Client: My target is a surface-adhesin protein E-like domain-containing protein from a Sphingomonadales bacterium.

Target sequence: MPLLLAISALISAPIAADPRWHRIAGDEYSVFYVEASTIRNEGGIRTAMTLTANAQPSDSGAYNIIVAVEYNCAAGSYRDMLFNYLDNDGNVLRKEEAQSGPAFRTPKPGSFNDLMMRFVCSGEGGTRVDEPLGDADSWFASH

Starting nanobody: QVQLQESGGGLVQPGGSLRLSCAASGTLSTIFELGWYRQAPGKERELVASIFGDSATDYAESVEGRFTISRDNVKNTLYLQMNSLKPEDTAMYYCRDQGENSWGQGTQVTVSS

The predicted pose of the binder on its target:
């Protein structure tokens, strides 16, 4: 299934006509993206759809995960709310909602979670990409 | 910040079993992606197993069917059950909080007759 269909299943709204994916950070094990067109402000909380792509997609059915994240930008904290687990082709394997009342968490400065939060809260960093699963394949081939 | 500490390594004969533990100093349930990695002497560190959320798991092909990752959010502990151990499983084993890029200090597993 294409990535656009997976996003639609996660958010229950029509897929944006022009998604704006940005690569935020990565290493040889994982790479992290934000879909900037999904950023919403509600009462001092920003929500965003993110994607984590994992380097081991072919060995055991590794998961790429679309995560709906809440950011408390004033407090500098985040929490993961909704997870949509994908295979390498973008097919949904399963969905998970966070348990009731997940705690907000302060990321370590300079961590991947911190860099994601800086992008969502302040527009800092990020590189525009056309499509995150294809971009992740290129990333792991050269990192 | 959550700190991670591995334990449960040791010397074991081929075909034996070990269970590694990774104790978290904070609330494990707030950590979405956790993994076990290993590094043998002279080799690069490699992923062994990952767990996403409470139960979505992934394994390196070399350990699939023999190793099981699990988490206990009440005890704030990540586990790696290792069965049918082979000499090539000999390595320092690390747990990792992927999103924070935070590592434990490691526990040694040695599989030798």
């Amino acid at each position: 299934m294409p990535l656009l269909l997976a996003i639609s299943a996660l958010i229950s709204a029509p897929i944006a006509a022009d998604p704006r994916w940005h690569r935020i950070a990565g290493d040889e094990y994982s790479v992290f993206y934000v879909e900037a067109s999904t950023i919403r402000n509600e009462g001092g909380i920003r929500t965003a759809m993110t994607l984590t792509a994992n380097a081991q997609p072919s060995d055991s059915g590794a998961y790429n995960i679309i995560v709906a994240v809440e950011y408390n930008c004033a407090a500098g904290s985040y929490r993961d709310m909704l997870f949509n687990y994908l295979d390498n082709d973008g097919n949904v394997l399963r969905k998970e909602e966070a348990q009731s009342g997940p705690a907000f968490r302060t990321p370590k400065p300079g961590s991947f979670n911190d860099l994601m939060m800086r992008f969502v809260c302040s527009g800092e960093g990020g590189t525009r990409v056309d499509e995150p699963l294809g971009d992740a394949d290129s990333w792991f081939a050269s990192h | 910040q959550v700190q991670l500490q591995e334990s449960g390594g040791g010397l074991v004969q081929p075909g034996g079993s070990l269970r590694l533990s990774c104790a978290a100093s904070g609330t494990l349930s707030t950590i979405f992606e956790l993994g076990w990695y290993r590094q043998a002497p002279g080799k690069e560190r490699e992923l062994v197993a990952s767990i996403f959320g409470d139960s979505a798991t992934d394994y390196a092909e070399s350990v699939e069917g023999r190793f099981t990752i699990s988490r206990d959010n009440v005890k704030n502990t990540l586990y790696l059950q290792m069965n049918s151990l082979k000499p090539e499983d000999t390595a320092m084993y690390y747990c990792r909080d992927q999103g924070e890029n935070s590592w434990g200090q490691g526990t040694q597993v040695t599989v030798s007759s």

How does the binder sit?

Consultant: All structures and binding outcomes here are computed, not measured. Numbering is sequential along each chain, not an antibody scheme. The binder's CDR3 makes salt bridges from R96 to target D27 and from D97 and E100 to target R105, while G99 pairs backbones with target F112 and N113. Binder F32 in CDR1 and F52 in CDR2 cover a hydrophobic strand surface around target I65, and the framework rests against target Y29.

Client: Is Y to D at position 59, in CDR2, a gain, a loss or neutral?

Consultant: A large predicted loss. The tyrosine has no steady contact, yet with aspartate no reliable complex emerges. Repulsion from the target's nearby D59 may contribute.

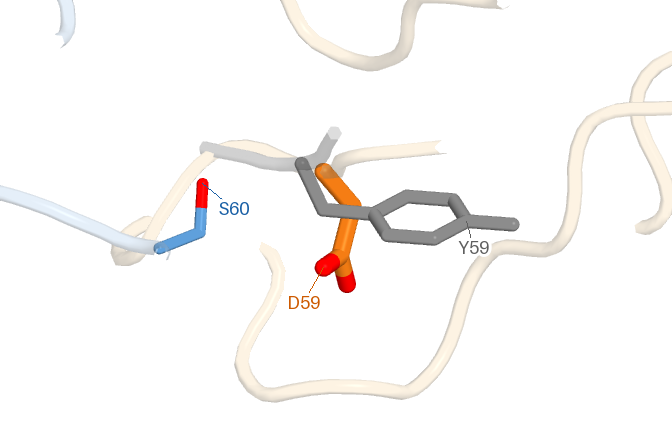
Y to D at position 59, overlaid on the earlier pose near target S60, with the old side chain gray, the new orange and target residues blue. Here and below, any dashes link polar atoms that lie close in one sampled model; the text goes by what most predictions agree on, which may be fewer bonds.

Client: How does D to S at position 58 alter recognition?

Consultant: Predicted recognition improves. Aspartate's hydrogen bond to target S60 gives way to serine's bond to the target P57 backbone and contact with target S58, although binder E100 loses its bond to target S111. A small, neutral residue probably suits this acidic loop. This becomes the baseline.

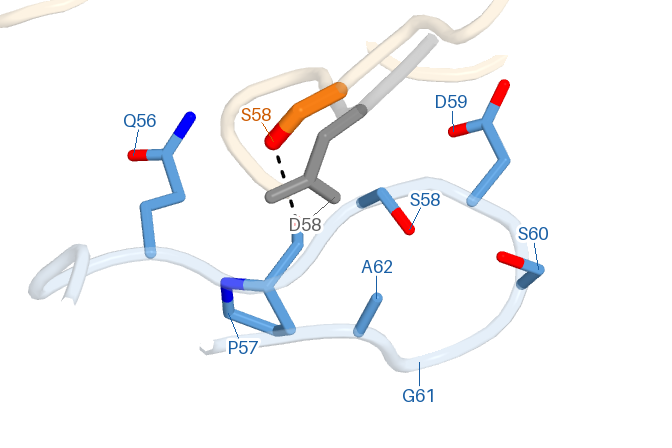
D to S at position 58, beside target P57, S58, D59 and S60.

Client: What does S to Y at position 55 do to the bound state?

Consultant: It is strongly destabilised in the prediction. Serine only grazes target R94, whereas tyrosine lies against target S60, Y85 and R94. However, binder F52 loses target Y85 and two framework contacts disappear, suggesting that the ring displaces the binder.

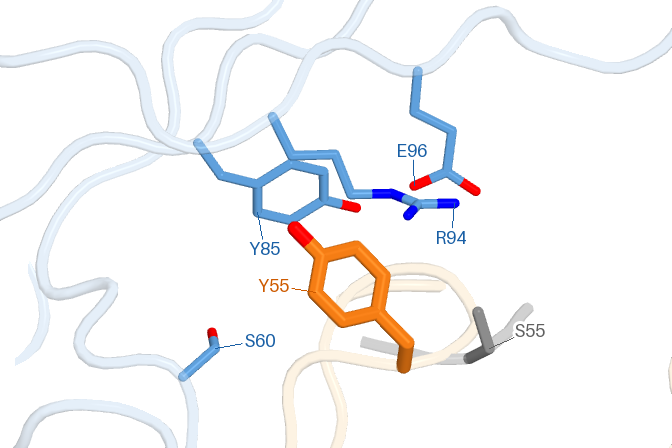
S to Y at position 55, with target S60, Y85 and R94.

Client: Does T to Y at position 30, with E to R at position 100, damage the interface?

Consultant: Yes, predicted binding suffers badly, with no dependable pose. Binder T30 normally touches target A103 and R105, and E100 hydrogen-bonds to target N113 and the K108 backbone. Arginine beside target R105 could be repelled, but this trial cannot separate the changes.

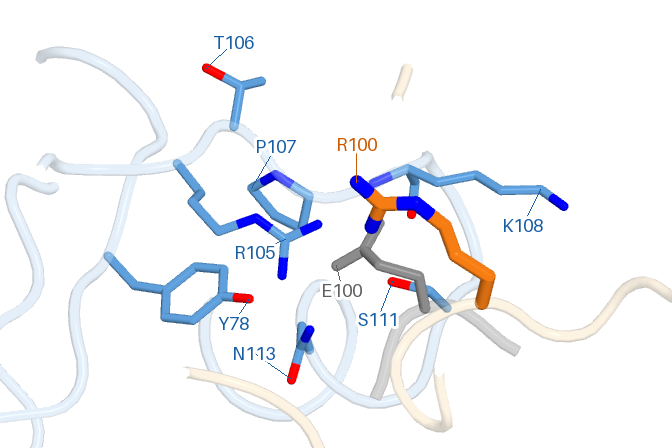
E to R at position 100, overlaid on the earlier pose near target R105, K108 and N113.

Client: How would you label G to Q at position 99?

Consultant: A large predicted loss, with no trustworthy pose. Glycine pairs with the backbone of target F112 and N113 in a helix, where a long polar side chain may be hard to accommodate.

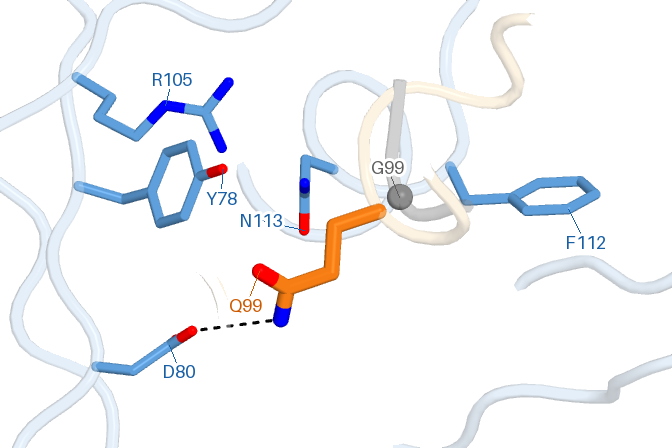
G to Q at position 99, with target R105, F112 and N113.

Client: And recognition with G to F at position 99?

Consultant: It is predicted to worsen sharply, again without a reliable pose. A rigid ring may be too bulky to let the backbones pair.

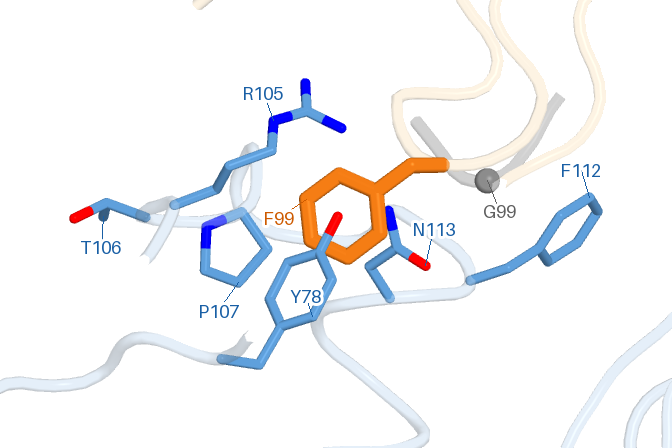
G to F at position 99, overlaid on the earlier pose near target F112 and N113.

Client: How does the bound state respond to F to T at position 32 with D to M at position 97?

Consultant: The modelled complex is destabilised. Threonine keeps target F83 but loses I65, while methionine gives up the salt bridge to target R105 and only brushes it. Either loss could matter, and new contacts from binder Q98 and E100 apparently fail to compensate.

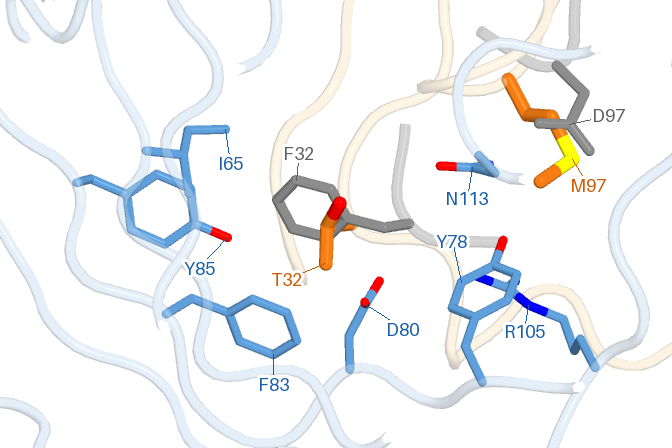
F to T at position 32 and D to M at position 97, with target I65, F83 and R105.

Client: Does G to L at position 99 harm the interface?

Consultant: No, predicted binding holds about level. Leucine keeps the backbone pairing and adds contact with target F32 and N113. Being nonpolar and more pliable than a ring, it may fit where glutamine and phenylalanine do not. The baseline stays.

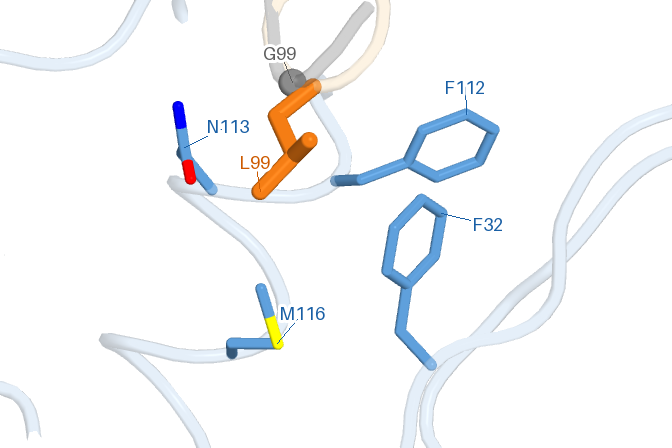
G to L at position 99, with target F32, F112 and N113.

Client: Gain, loss or neutral for F to L at position 32?

Consultant: A predicted gain. Leucine retains target F83 and trades I65 for V67. Binder F52 shifts from target N54 to T52, and binder S55 gains a hydrogen bond to target R94. A smaller hydrophobic group may let the neighbouring loops settle. This is the new baseline.

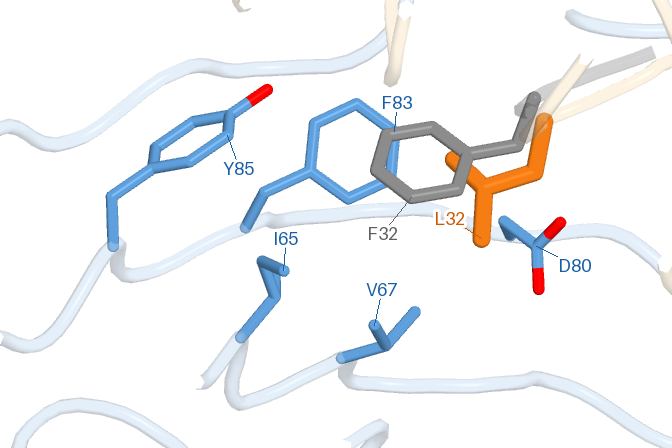
F to L at position 32, with target I65, V67 and F83.

Client: How does E to I at position 100 affect recognition?

Consultant: It worsens greatly in the prediction, leaving no credible pose. Glutamate lies along target R105 and P107 and bonds to N113 and the K108 backbone. Isoleucine offers neither its charge nor its side-chain hydrogen bonds.

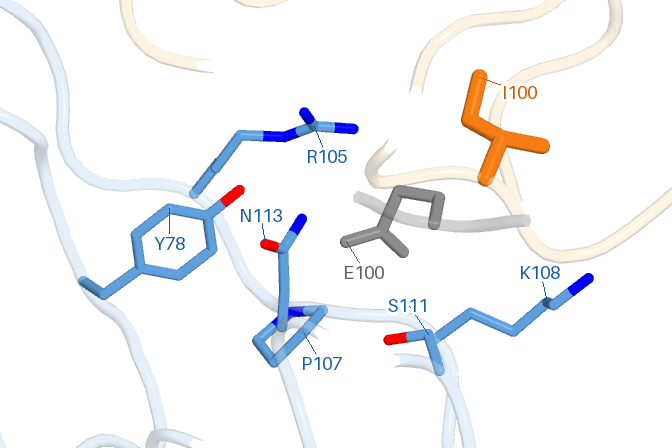
E to I at position 100, overlaid on the earlier pose near target R105, P107, K108 and N113.

Client: What happens to the bound state with S to Y at position 102?

Consultant: It is predicted to be destabilised. Serine hydrogen-bonds to target K108, which tyrosine scarcely reaches. Its hydroxyl probably sits too far out.

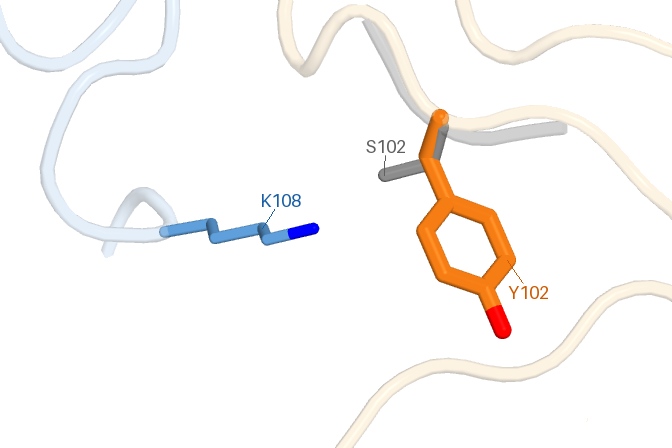
S to Y at position 102, beside target K108.

Client: Is the interface damaged by T to D at position 30 with G to L at position 99?

Consultant: Yes, predicted binding suffers. Aspartate turns a glancing contact with target R105 into packing and a backbone hydrogen bond, and leucine sits as before. But binder E100 stops packing against R105, and binder F52 loses target T52 and Y85. Leucine alone is neutral on an earlier baseline, so aspartate is the likelier cause.

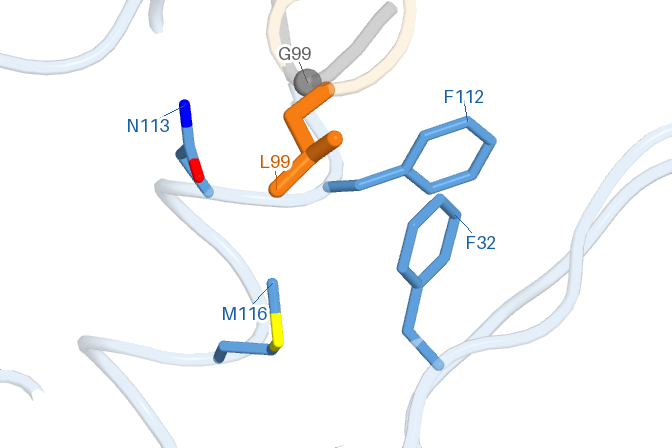
G to L at position 99, with target F32, F112 and N113.

Client: How do you classify I to Q at position 31?

Consultant: A large predicted loss. Isoleucine hardly meets target R105, while glutamine reaches target V67, D80 and F83. Binder L32 loses V67 and F83, so a polar group seems to displace a useful hydrophobic one.

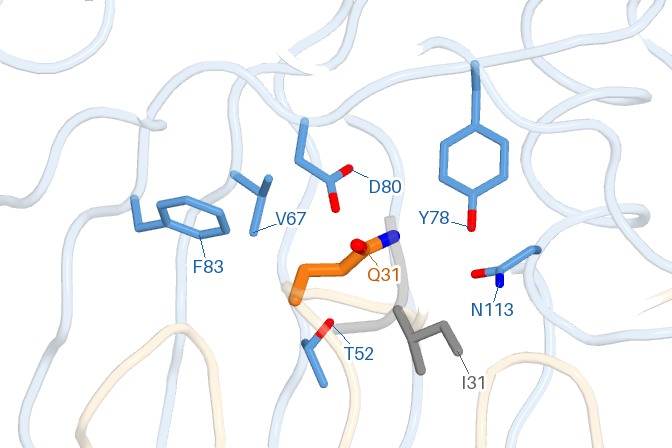
I to Q at position 31, with the old binder overlaid on the new pose near target V67, D80 and F83.

Client: What does Q to R at position 98 do to recognition?

Consultant: Predicted recognition worsens. Arginine touches target S30 and F32 but lacks glutamine's hydrogen bond to S30, and binder S55 loses its bond to target R94. The added contact seems a poor exchange.

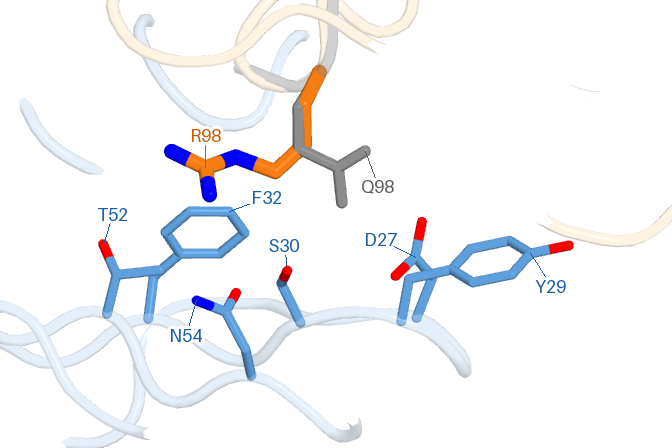
Q to R at position 98, with target S30 and F32.

Client: How is the bound state affected by Y to H at position 59 with G to L at position 99?

Consultant: It is stabilised in the prediction. Where tyrosine simply rests on target D59, histidine hydrogen-bonds to it through both side chain and backbone. Leucine again contacts target F32 and N113. Its earlier neutrality points towards histidine, though histidine is not tested alone. Both changes join the baseline.

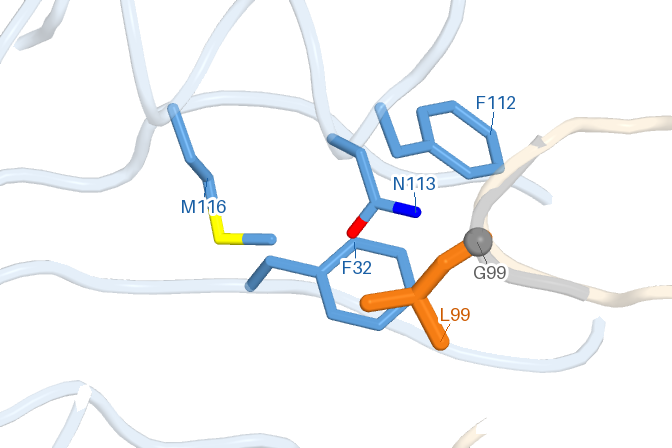
G to L at position 99, with target F32, F112, N113 and M116.

Client: Does S to K at position 102 hurt the interface?

Consultant: Yes, predicted binding suffers severely. Lysine touches target K108, but the hydrogen bonds to it from binder S102 and N101 both vanish. As with tyrosine, a longer side chain seems ill placed, and like charges may add to the cost.

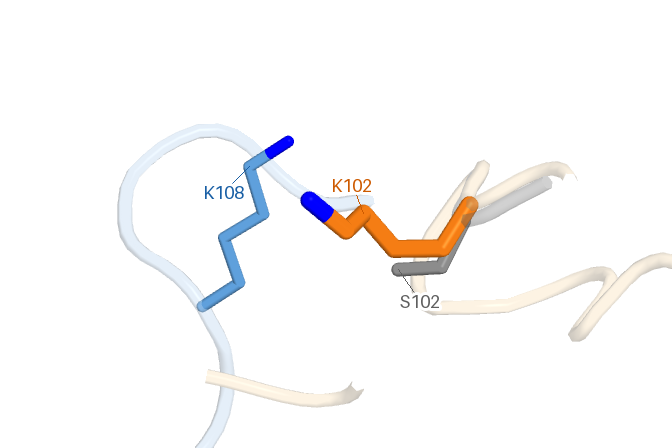
S to K at position 102, beside target K108.

Client: Gain, loss or neutral for E to Y at position 100?

Consultant: A large predicted loss, with no convincing pose. A bulky, uncharged ring probably cannot reproduce glutamate's bonds to target K108 and N113.

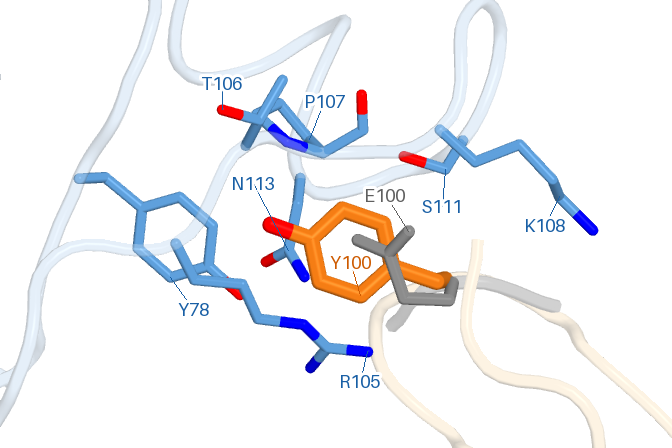
E to Y at position 100, overlaid on the earlier pose near target R105, K108 and N113.

Client: Which design is best overall?

Consultant: The one combining F to L at position 32, D to S at position 58, Y to H at position 59 and G to L at position 99. Its predicted binding is far better than the start's, with a confidently modelled interface.

Final sequence: QVQLQESGGGLVQPGGSLRLSCAASGTLSTILELGWYRQAPGKERELVASIFGDSATSHAESVEGRFTISRDNVKNTLYLQMNSLKPEDTAMYYCRDQLENSWGQGTQVTVSS

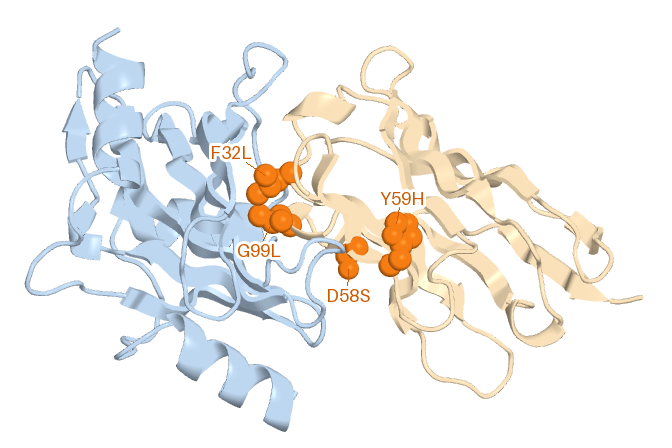
The final complex, with the target pale blue, the binder pale orange and the changed side chains as orange spheres.

Client: What does this target want from a binder?

Consultant: The predictions favor a polar CDR3 anchor: binder E100 by target R105, K108 and N113, with Q98 bonding to target S30 and a small S102 to target K108. The best design also keeps the R96 and D97 salt bridges, and position 99 accepts glycine or leucine. The hydrophobic surface around target F83 and Y85 suits binder L32 and F52, while the loop around target D59 suits serine at binder position 58 and probably histidine at 59.

In the binder, the predictions argue against replacing E100, and against aspartate at 58 or 59, glutamine at 31 or 99, phenylalanine at 99, arginine at 98 and large residues at 55 or 102. Extra contacts seem of little use when they displace existing ones.